Scientist: The target is a bacterial acylphosphatase: MRRWEIDVQGKVQGVLFRASARDVAKKLGLKGYAMNCGDGTVHISVEGPEEQLDQFLQWCHQGPPAAVVTAVDHKISEPVGYQEFFIKR

The starting nanobody is: QVQLQESGGGLVQAGGSLRLSCAASGSNFKTLGEDWDRQAPGKQRELVATIDANGDTDYADSVKGRFTISRDNAKNTVYLQMNSLKPEDTAVYYCNALIMLANGQLETYWGQGTQVTVSS

Co-folded model of the target and the binder:
């Protein structure tokens, strides 16, 4: 069980990125949140088993069909104990 | 390529039961997690039940205690057991799955839907 802080750059806001991330995370059994940032990026805090975190990160490079992802960065942090995956304002 | 096919829908009286099936077919894929959604005429599609990659389940409040999602990995099939059906459960039910393809890409696939009609 680990937590990853992920930052996604590109044309990633207004393209259903956060809603798609929630769907993918739920299907992978991951908890956390996705948030639009003021600089045009999407920030995702997500925790769960490492295998599913790797699959989620790989999905972040794809994004939903309308997205154009140019960079994905992540850092490892301590788990928080999220109970769900939600969209954060 | 991967295809999802729902079956098991139909007409049933209130208080009755139905079991829906969602079978995945194709070559070189892995199913990671699956949902059942439903959409009644003129309404927004809603999530009904989910089973994730770890086998953990969750349900909409409107169906808790009445519906049960389960998975048979040997058959690549997910089931939705619907008990104590109510007229408000009338909808087209869709399965959808997150699938990992042979190239490692993740894609969501949707079935065509199966109609459930609950009469009073």
């Amino acid at each position: 069980m680990r937590r990853w802080e992920i930052d996604v750059q590109g044309k990633v806001q207004g393209v259903l990125f956060r809603a798609s991330a929630r769907d993918v995370a739920k299907k992978l059994g991951l908890k956390g949140y996705a948030m639009n940032c003021g600089d045009g990026t999407v920030h995702i805090s997500v925790e769960g088993p490492e295998e599913q975190l790797d699959q989620f990160l790989q999905w972040c490079h794809q994004g939903p069909p309308a997205a154009v992802v140019t960079a994905v960065d992540h850092k490892i942090s301590e788990p928080v104990g999220y109970q769900e995956f939600f969209i954060k304002r | 390529q991967v295809q999802l096919q729902e079956s098991g829908g139909g007409l049933v009286q209130a208080g009755g039961s139905l079991r829906l099936s969602c079978a995945a077919s194709g070559s070189n894929f892995k199913t990671l997690g699956e949902d059942w959604d439903r959409q009644a005429p003129g309404k927004q599609r809603e999530l009904v039940a989910t089973i994730d990659a770890n086998g953990d389940t969750d349900y909409a409040d409107s169906v808790k205690g009445r519906f049960t999602i389960s998975r048979d990995n040997a058959k690549n099939t997910v089931y939705l057991q619907m008990n104590s059906l109510k007229p408000e459960d009338t909808a087209v039910y869709y399965c959808n799955a997150l699938i990992m393809l042979a190239n490692g890409q993740l894609e969501t696939y949707w079935g065509q839907g199966t109609q459930v009609t609950v009469s009073s």

Colleague: Every structure and outcome here is a computed prediction, not an assay result.

Scientist: The first round is G33L/E34T, numbering straight along the chain. In the binder's CDR1, Gly33 and Glu34 both graze target Lys27. Is the predicted binder better or worse?

Colleague: Far worse, with no reliable pose. Leucine may crowd a spot where glycine fits, though the edits aren't separated.

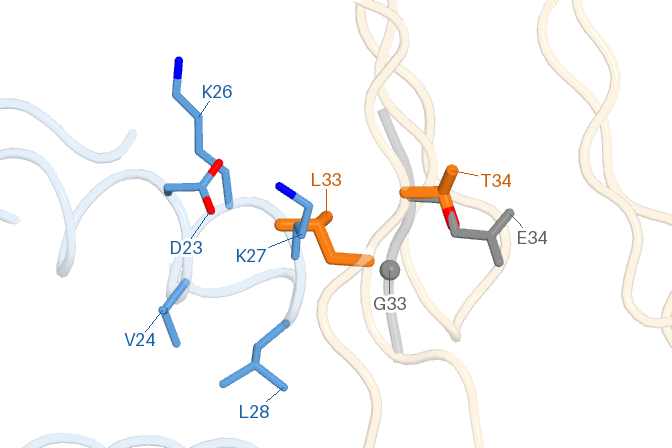
G33L/E34T overlaid on the parent's pose near target Lys27, with old side chains gray, new ones orange and target residues blue. Each close-up shows one of several predicted models, with close polar atoms joined by dashes; the description keeps to bonds found in a majority of the models.

Scientist: Suppose we swap in G33S/D35R. Binder Asp35, beside that glycine stretch, forms a salt bridge with target Lys27 but sits near the like-charged Asp23. An upgrade?

Colleague: No, a large predicted downgrade, and the pose is uncertain. Arginine might suit Asp23, but it probably turns attraction to Lys27 into repulsion.

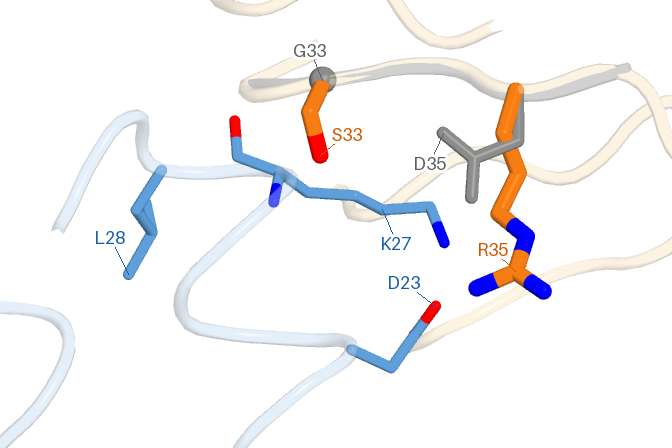
G33S/D35R overlaid on the parent's pose near target Asp23 and Lys27.

Scientist: Would D52T/L98W be a stronger or weaker candidate? Asp52 in CDR2 rests against target Lys27 and Gly29, and Leu98 in CDR3 against Val24, Lys27 and Leu28.

Colleague: Weaker, by prediction. Thr52 keeps the same neighbors, but Trp98 trades Val24 and Leu28 for Asp23. Despite new contacts elsewhere, binder Asn54 and Asn96 lose their hydrogen bonds. The ring may fit that hydrophobic patch poorly.

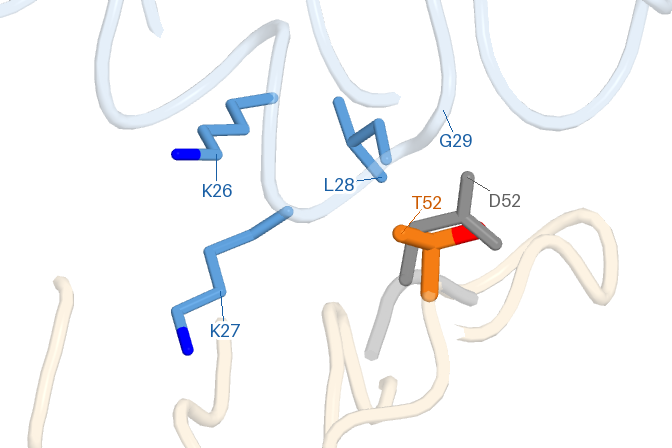
D52T beside target Lys27 and Gly29.

Scientist: True or false: Q105N/T108Y weakens binding. In CDR3, Gln105 brushes target Gln58 and Gln62, and Thr108 brushes Asp23.

Colleague: True, the predicted drop is large. Asn105 meets Gln62, while Tyr108 lies against Val24 and Lys27 and hydrogen-bonds to Val24's backbone. Binder Asp52 loses Lys27, but the contacts don't explain so big a fall.

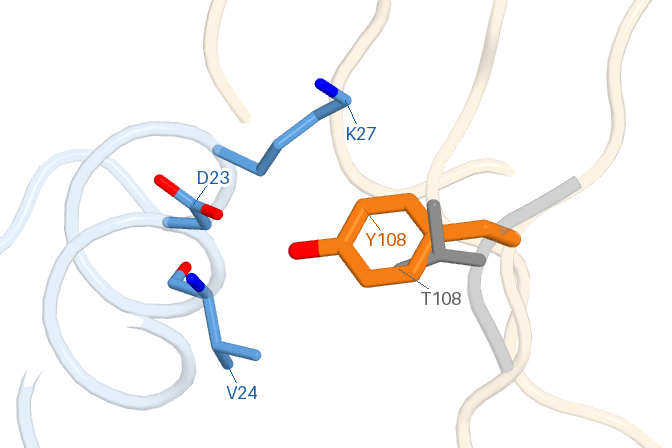
T108Y beside target Asp23, Val24 and Lys27.

Scientist: How would you assess D52Y/N103L? Binder Asp52 adjoins target Lys27 and Gly29, and Asn103 in CDR3 only skims Gln58.

Colleague: Predicted to be much worse, without a dependable pose. Tyrosine may be too bulky beside Gly29, or the CDR3 loop may need its asparagine.

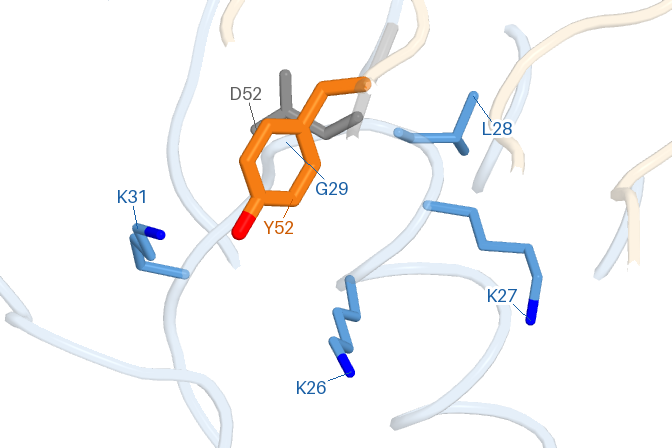
D52Y near target Lys27 and Gly29.

Scientist: Suppose we try D52L/N54Q/L98T. Besides the binder's Asp52 and hydrophobic Leu98, that replaces Asn54, which hydrogen-bonds to target Gln52. Is that an upgrade?

Colleague: No, a steep predicted downgrade, with no trustworthy placement. Threonine probably covers target Val24 and Leu28 less well than leucine, but any of these edits could contribute.

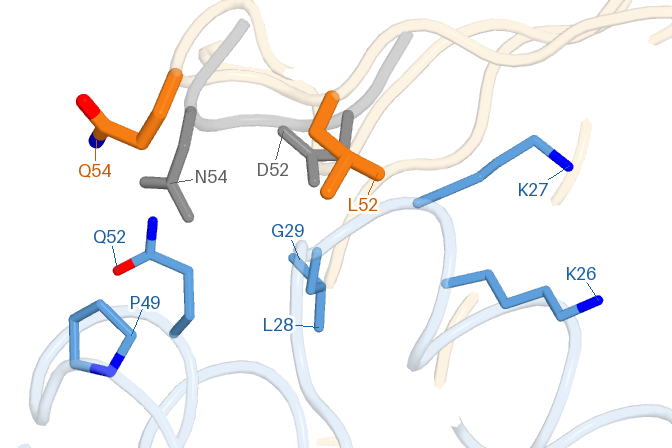
D52L/N54Q overlaid on the parent's pose near target Gly29 and Gln52.

Scientist: Is G33D/L106F stronger or weaker? Binder Gly33 grazes target Lys27. Leu106 in CDR3 sits against Gln55 and Trp59, its backbone hydrogen-bonded to Gln62.

Colleague: Far weaker, it seems, and the prediction settles on no clear pose. Losing Gly33 is a recurring suspect, though phenylalanine could also overfill the space by Trp59.

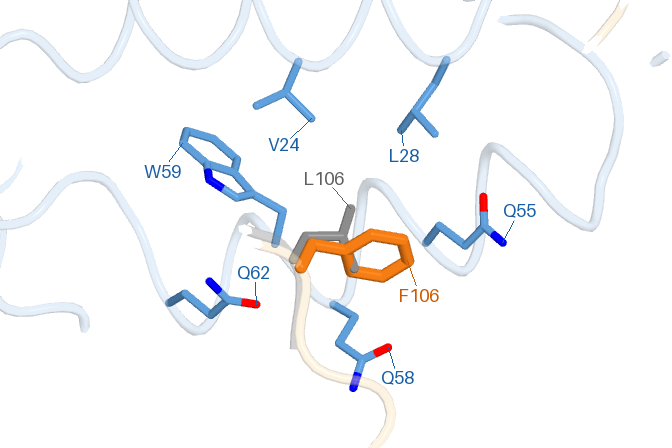
L106F overlaid on the parent's pose near target Gln55, Trp59 and Gln62.

Scientist: True or false: L98A/E107D makes a weaker binder. Binder Leu98 covers target Val24, Lys27 and Leu28, while Glu107 hardly reaches Gln62.

Colleague: True, as predicted. Ala98 keeps only Lys27, and Asp107 has no lasting contact. Binder Leu106 shifts from Trp59 to Leu28, perhaps toward the gap that alanine leaves.

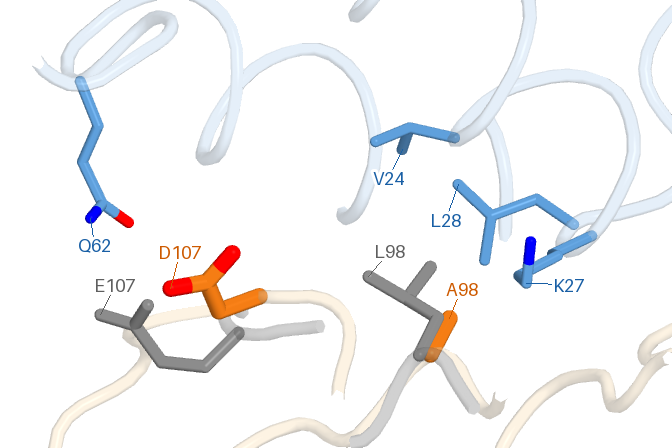
L98A/E107D near target Val24, Lys27, Leu28 and Gln62.

Scientist: Better or worse with L32S/D52E/L98P? Along with binder Asp52 and Leu98, it changes Leu32 in CDR1, which leans on target Leu28 and Gln55.

Colleague: Much worse in the prediction, which gives no credible pose. Removing both leucines probably strips the hydrophobic cover from Leu28, and proline may distort CDR3.

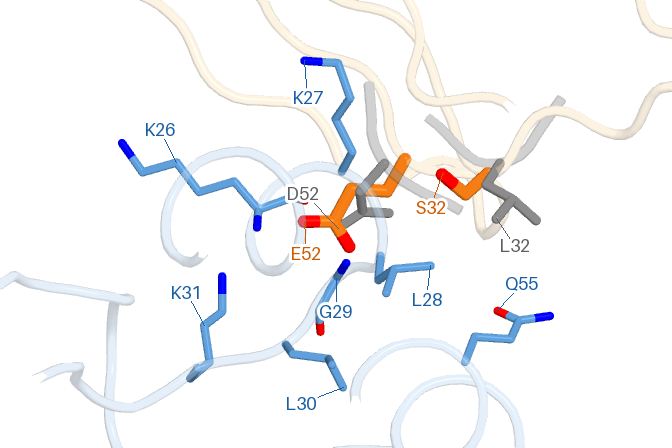
L32S/D52E overlaid on the parent's pose near target Leu28, Gly29 and Gln55.

Scientist: Suppose we make A97Q alone. Ala97 in CDR3 only just reaches target Lys27. An upgrade?

Colleague: No, more of a predicted wash. Gln97 makes no persistent target contact, so it probably points away. The starting design remains the parent sequence.

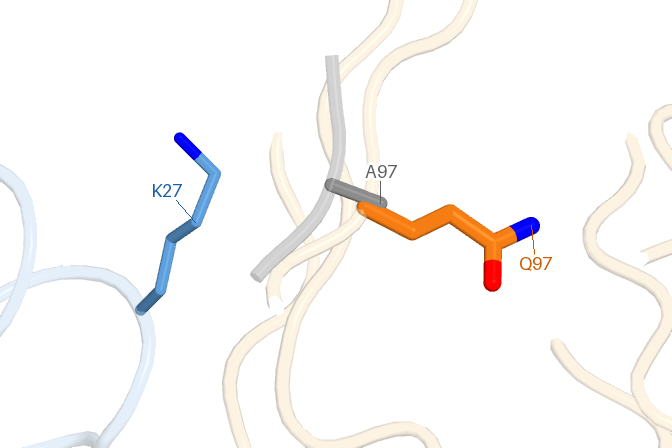
A97Q near target Lys27.

Scientist: Would L106I be a stronger or weaker candidate? That binder leucine touches target Gln55 and Trp59, with a backbone hydrogen bond to Gln62.

Colleague: Stronger, the prediction suggests, so it becomes the parent sequence. Ile106 retains those contacts, while binder Leu47 now touches target Lys26 and binder Asp58 forms a salt bridge with it. Branching nearer the backbone may adjust how the nanobody sits.

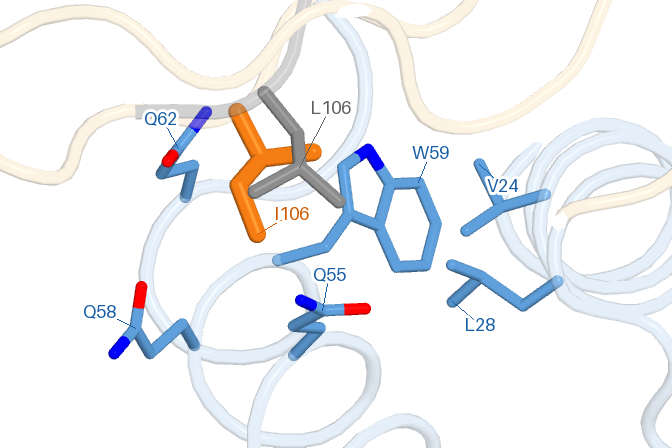
L106I beside target Gln55, Trp59 and Gln62.

Scientist: True or false: adding D52T/Q105R weakens binding. Binder Asp52 still touches target Lys27 and Gly29, and Gln105 grazes Gln62.

Colleague: False, predicted binding strengthens, and both edits join the parent sequence. Thr52 rests on Gly29, Arg105 lies along Gln62, and binder Gly104 regains a backbone hydrogen bond to Gln58. Compact threonine may suit that target loop, though neither edit is isolated. This also casts suspicion on Trp98 in the earlier pairing.

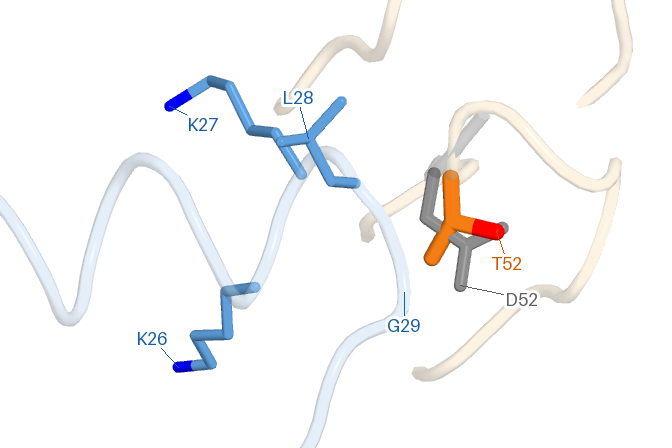
D52T near target Lys27 and Gly29.

Scientist: Does N28I/N54T/T108I make it better or worse? Binder Asn28 has no regular target contact, Asn54 now only skims target Leu28, Pro49 and Gln52, and Thr108 skims Asp23.

Colleague: Neither; it's predicted to stay comparable, so the parent sequence stands. Thr54 settles against Gln52, Ile28 stays unengaged, and Ile108 brushes Asp23 and Lys27. Binder Asp35 loses close packing with Lys27, possibly offsetting any gain.

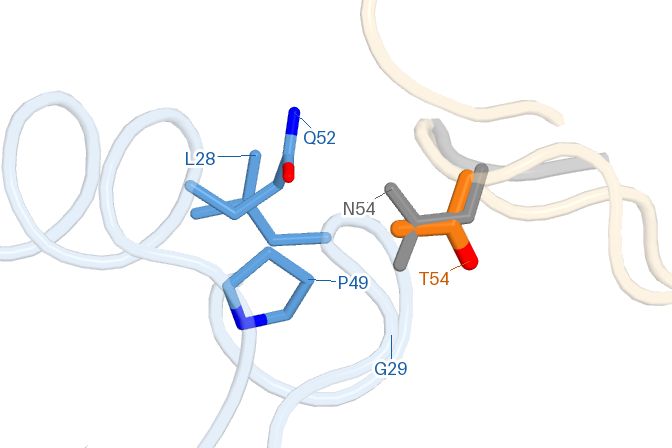
N54T near target Leu28, Pro49 and Gln52.

Scientist: Suppose we use E34T/N54T/T108I instead. Binder Glu34 grazes target Lys27, while Asn54 and Thr108 have those same light contacts. An upgrade?

Colleague: Yes, a predicted upgrade, and all three enter the parent sequence. Thr54 meets Gln52 and Ile108 sits against Asp23, though binder Ala53 loses Gln52. Thr34 has no stable target contact. The difference from the previous round lies in gaining Thr34 or keeping Asn28, perhaps through CDR1's shape. Tolerance of Thr34 also points toward G33L as the first round's problem.

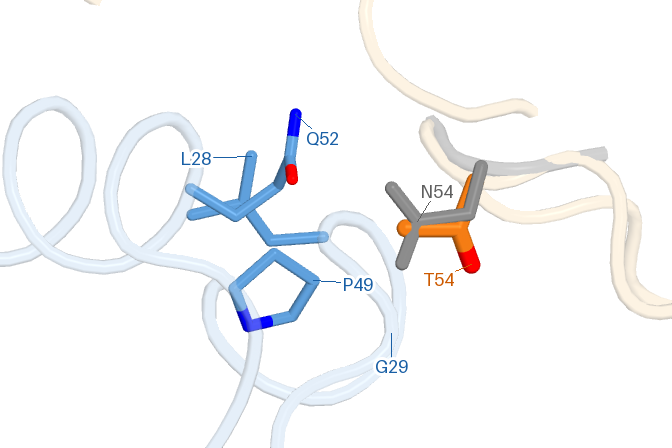
N54T beside target Pro49 and Gln52.

Scientist: Would N96Y be stronger or weaker? Asn96 in CDR3 hydrogen-bonds to target Lys27.

Colleague: Far weaker, by prediction. Tyr96 touches Lys27 without the hydrogen bond. Binder Thr54 gains target Pro49, but Asp35 loses its packing against Lys27 and Ile108 loses Asp23. The ring probably disrupts the polar arrangement around that lysine.

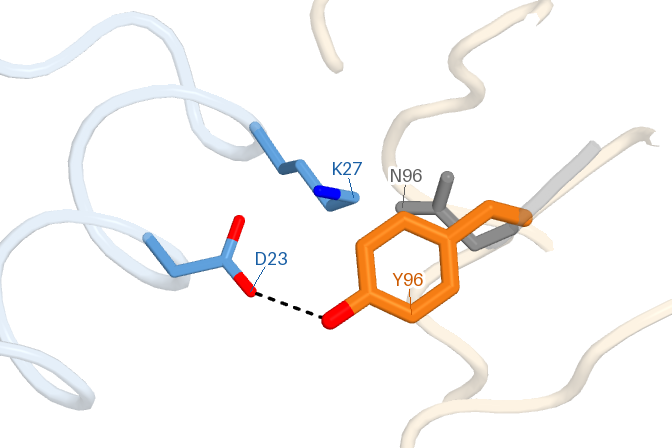
N96Y beside target Asp23 and Lys27.

Scientist: True or false: K30R/L32F/G33R weakens binding. Binder Lys30 forms a salt bridge with target Glu51, Leu32 touches Leu28 and Gln55, and Gly33 grazes Lys27.

Colleague: True, it's predicted to be far weaker, with the pose unresolved. Arg30 preserves the charge, so I suspect the added bulk at 32 and 33, or a positive charge beside Lys27.

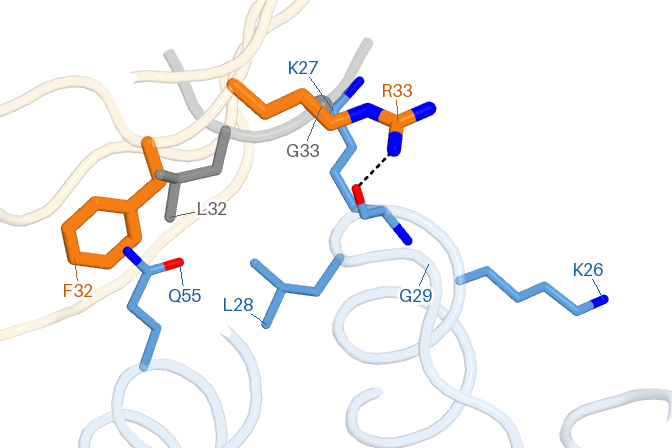
L32F/G33R near target Lys27, Leu28 and Gln55.

Scientist: Better or worse with R105I? Binder Arg105 lies along target Gln62.

Colleague: Neither; predicted binding is comparable, so Arg105 stays. Ile105 only brushes Gln58 and Gln62, while binder Ile108 gains Lys27. The positive charge seems dispensable here.

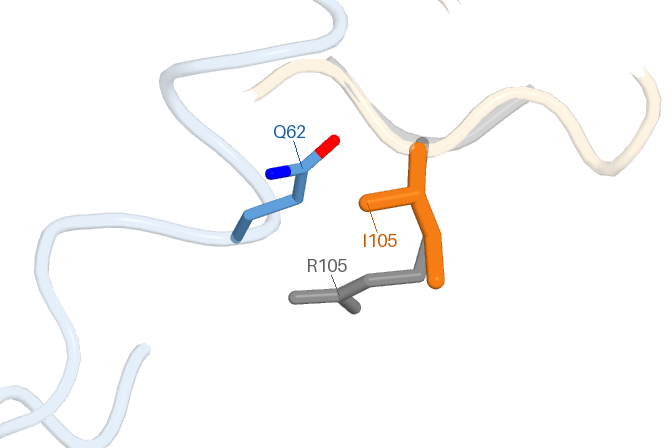
R105I near target Gln62.

Scientist: Which design comes out best overall?

Colleague: The one carrying E34T/D52T/N54T/Q105R/L106I/T108I. It's predicted to bind far better than the start, with a confidently modelled interface: QVQLQESGGGLVQAGGSLRLSCAASGSNFKTLGTDWDRQAPGKQRELVATITATGDTDYADSVKGRFTISRDNAKNTVYLQMNSLKPEDTAVYYCNALIMLANGRIEIYWGQGTQVTVSS

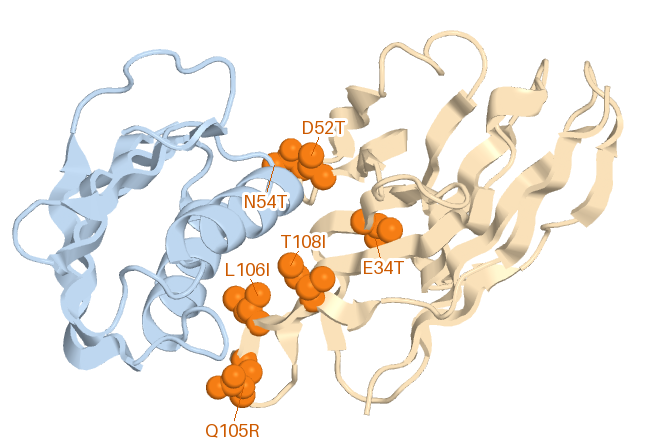
The final complex, with the target pale blue, the binder pale orange and side chains that differ from the start as orange spheres.

Scientist: So what does this target want from a binder?

Colleague: The predictions favor polar partners around target Lys27: an acid at binder position 35, a small hydrogen-bonding side chain at 96, and the backbone of Ala53. They favor leucines at binder 32 and 98 covering target Leu28 and its neighbors, isoleucine at 106 against Gln55 and Trp59, and a positive residue at 30 facing Glu51. The CDR3 backbone supplies hydrogen bonds to target Gln58 and Gln62.

At the edges, the favored combination has compact threonines at binder 52 and 54 and isoleucine at 108, while 97 and 105 seem tolerant. Avoid replacing Gly33 or Leu98, or reversing Asp35's charge, although that evidence comes from combined edits. Be wary of aromatic rings too: every variant that introduced one was predicted to bind worse.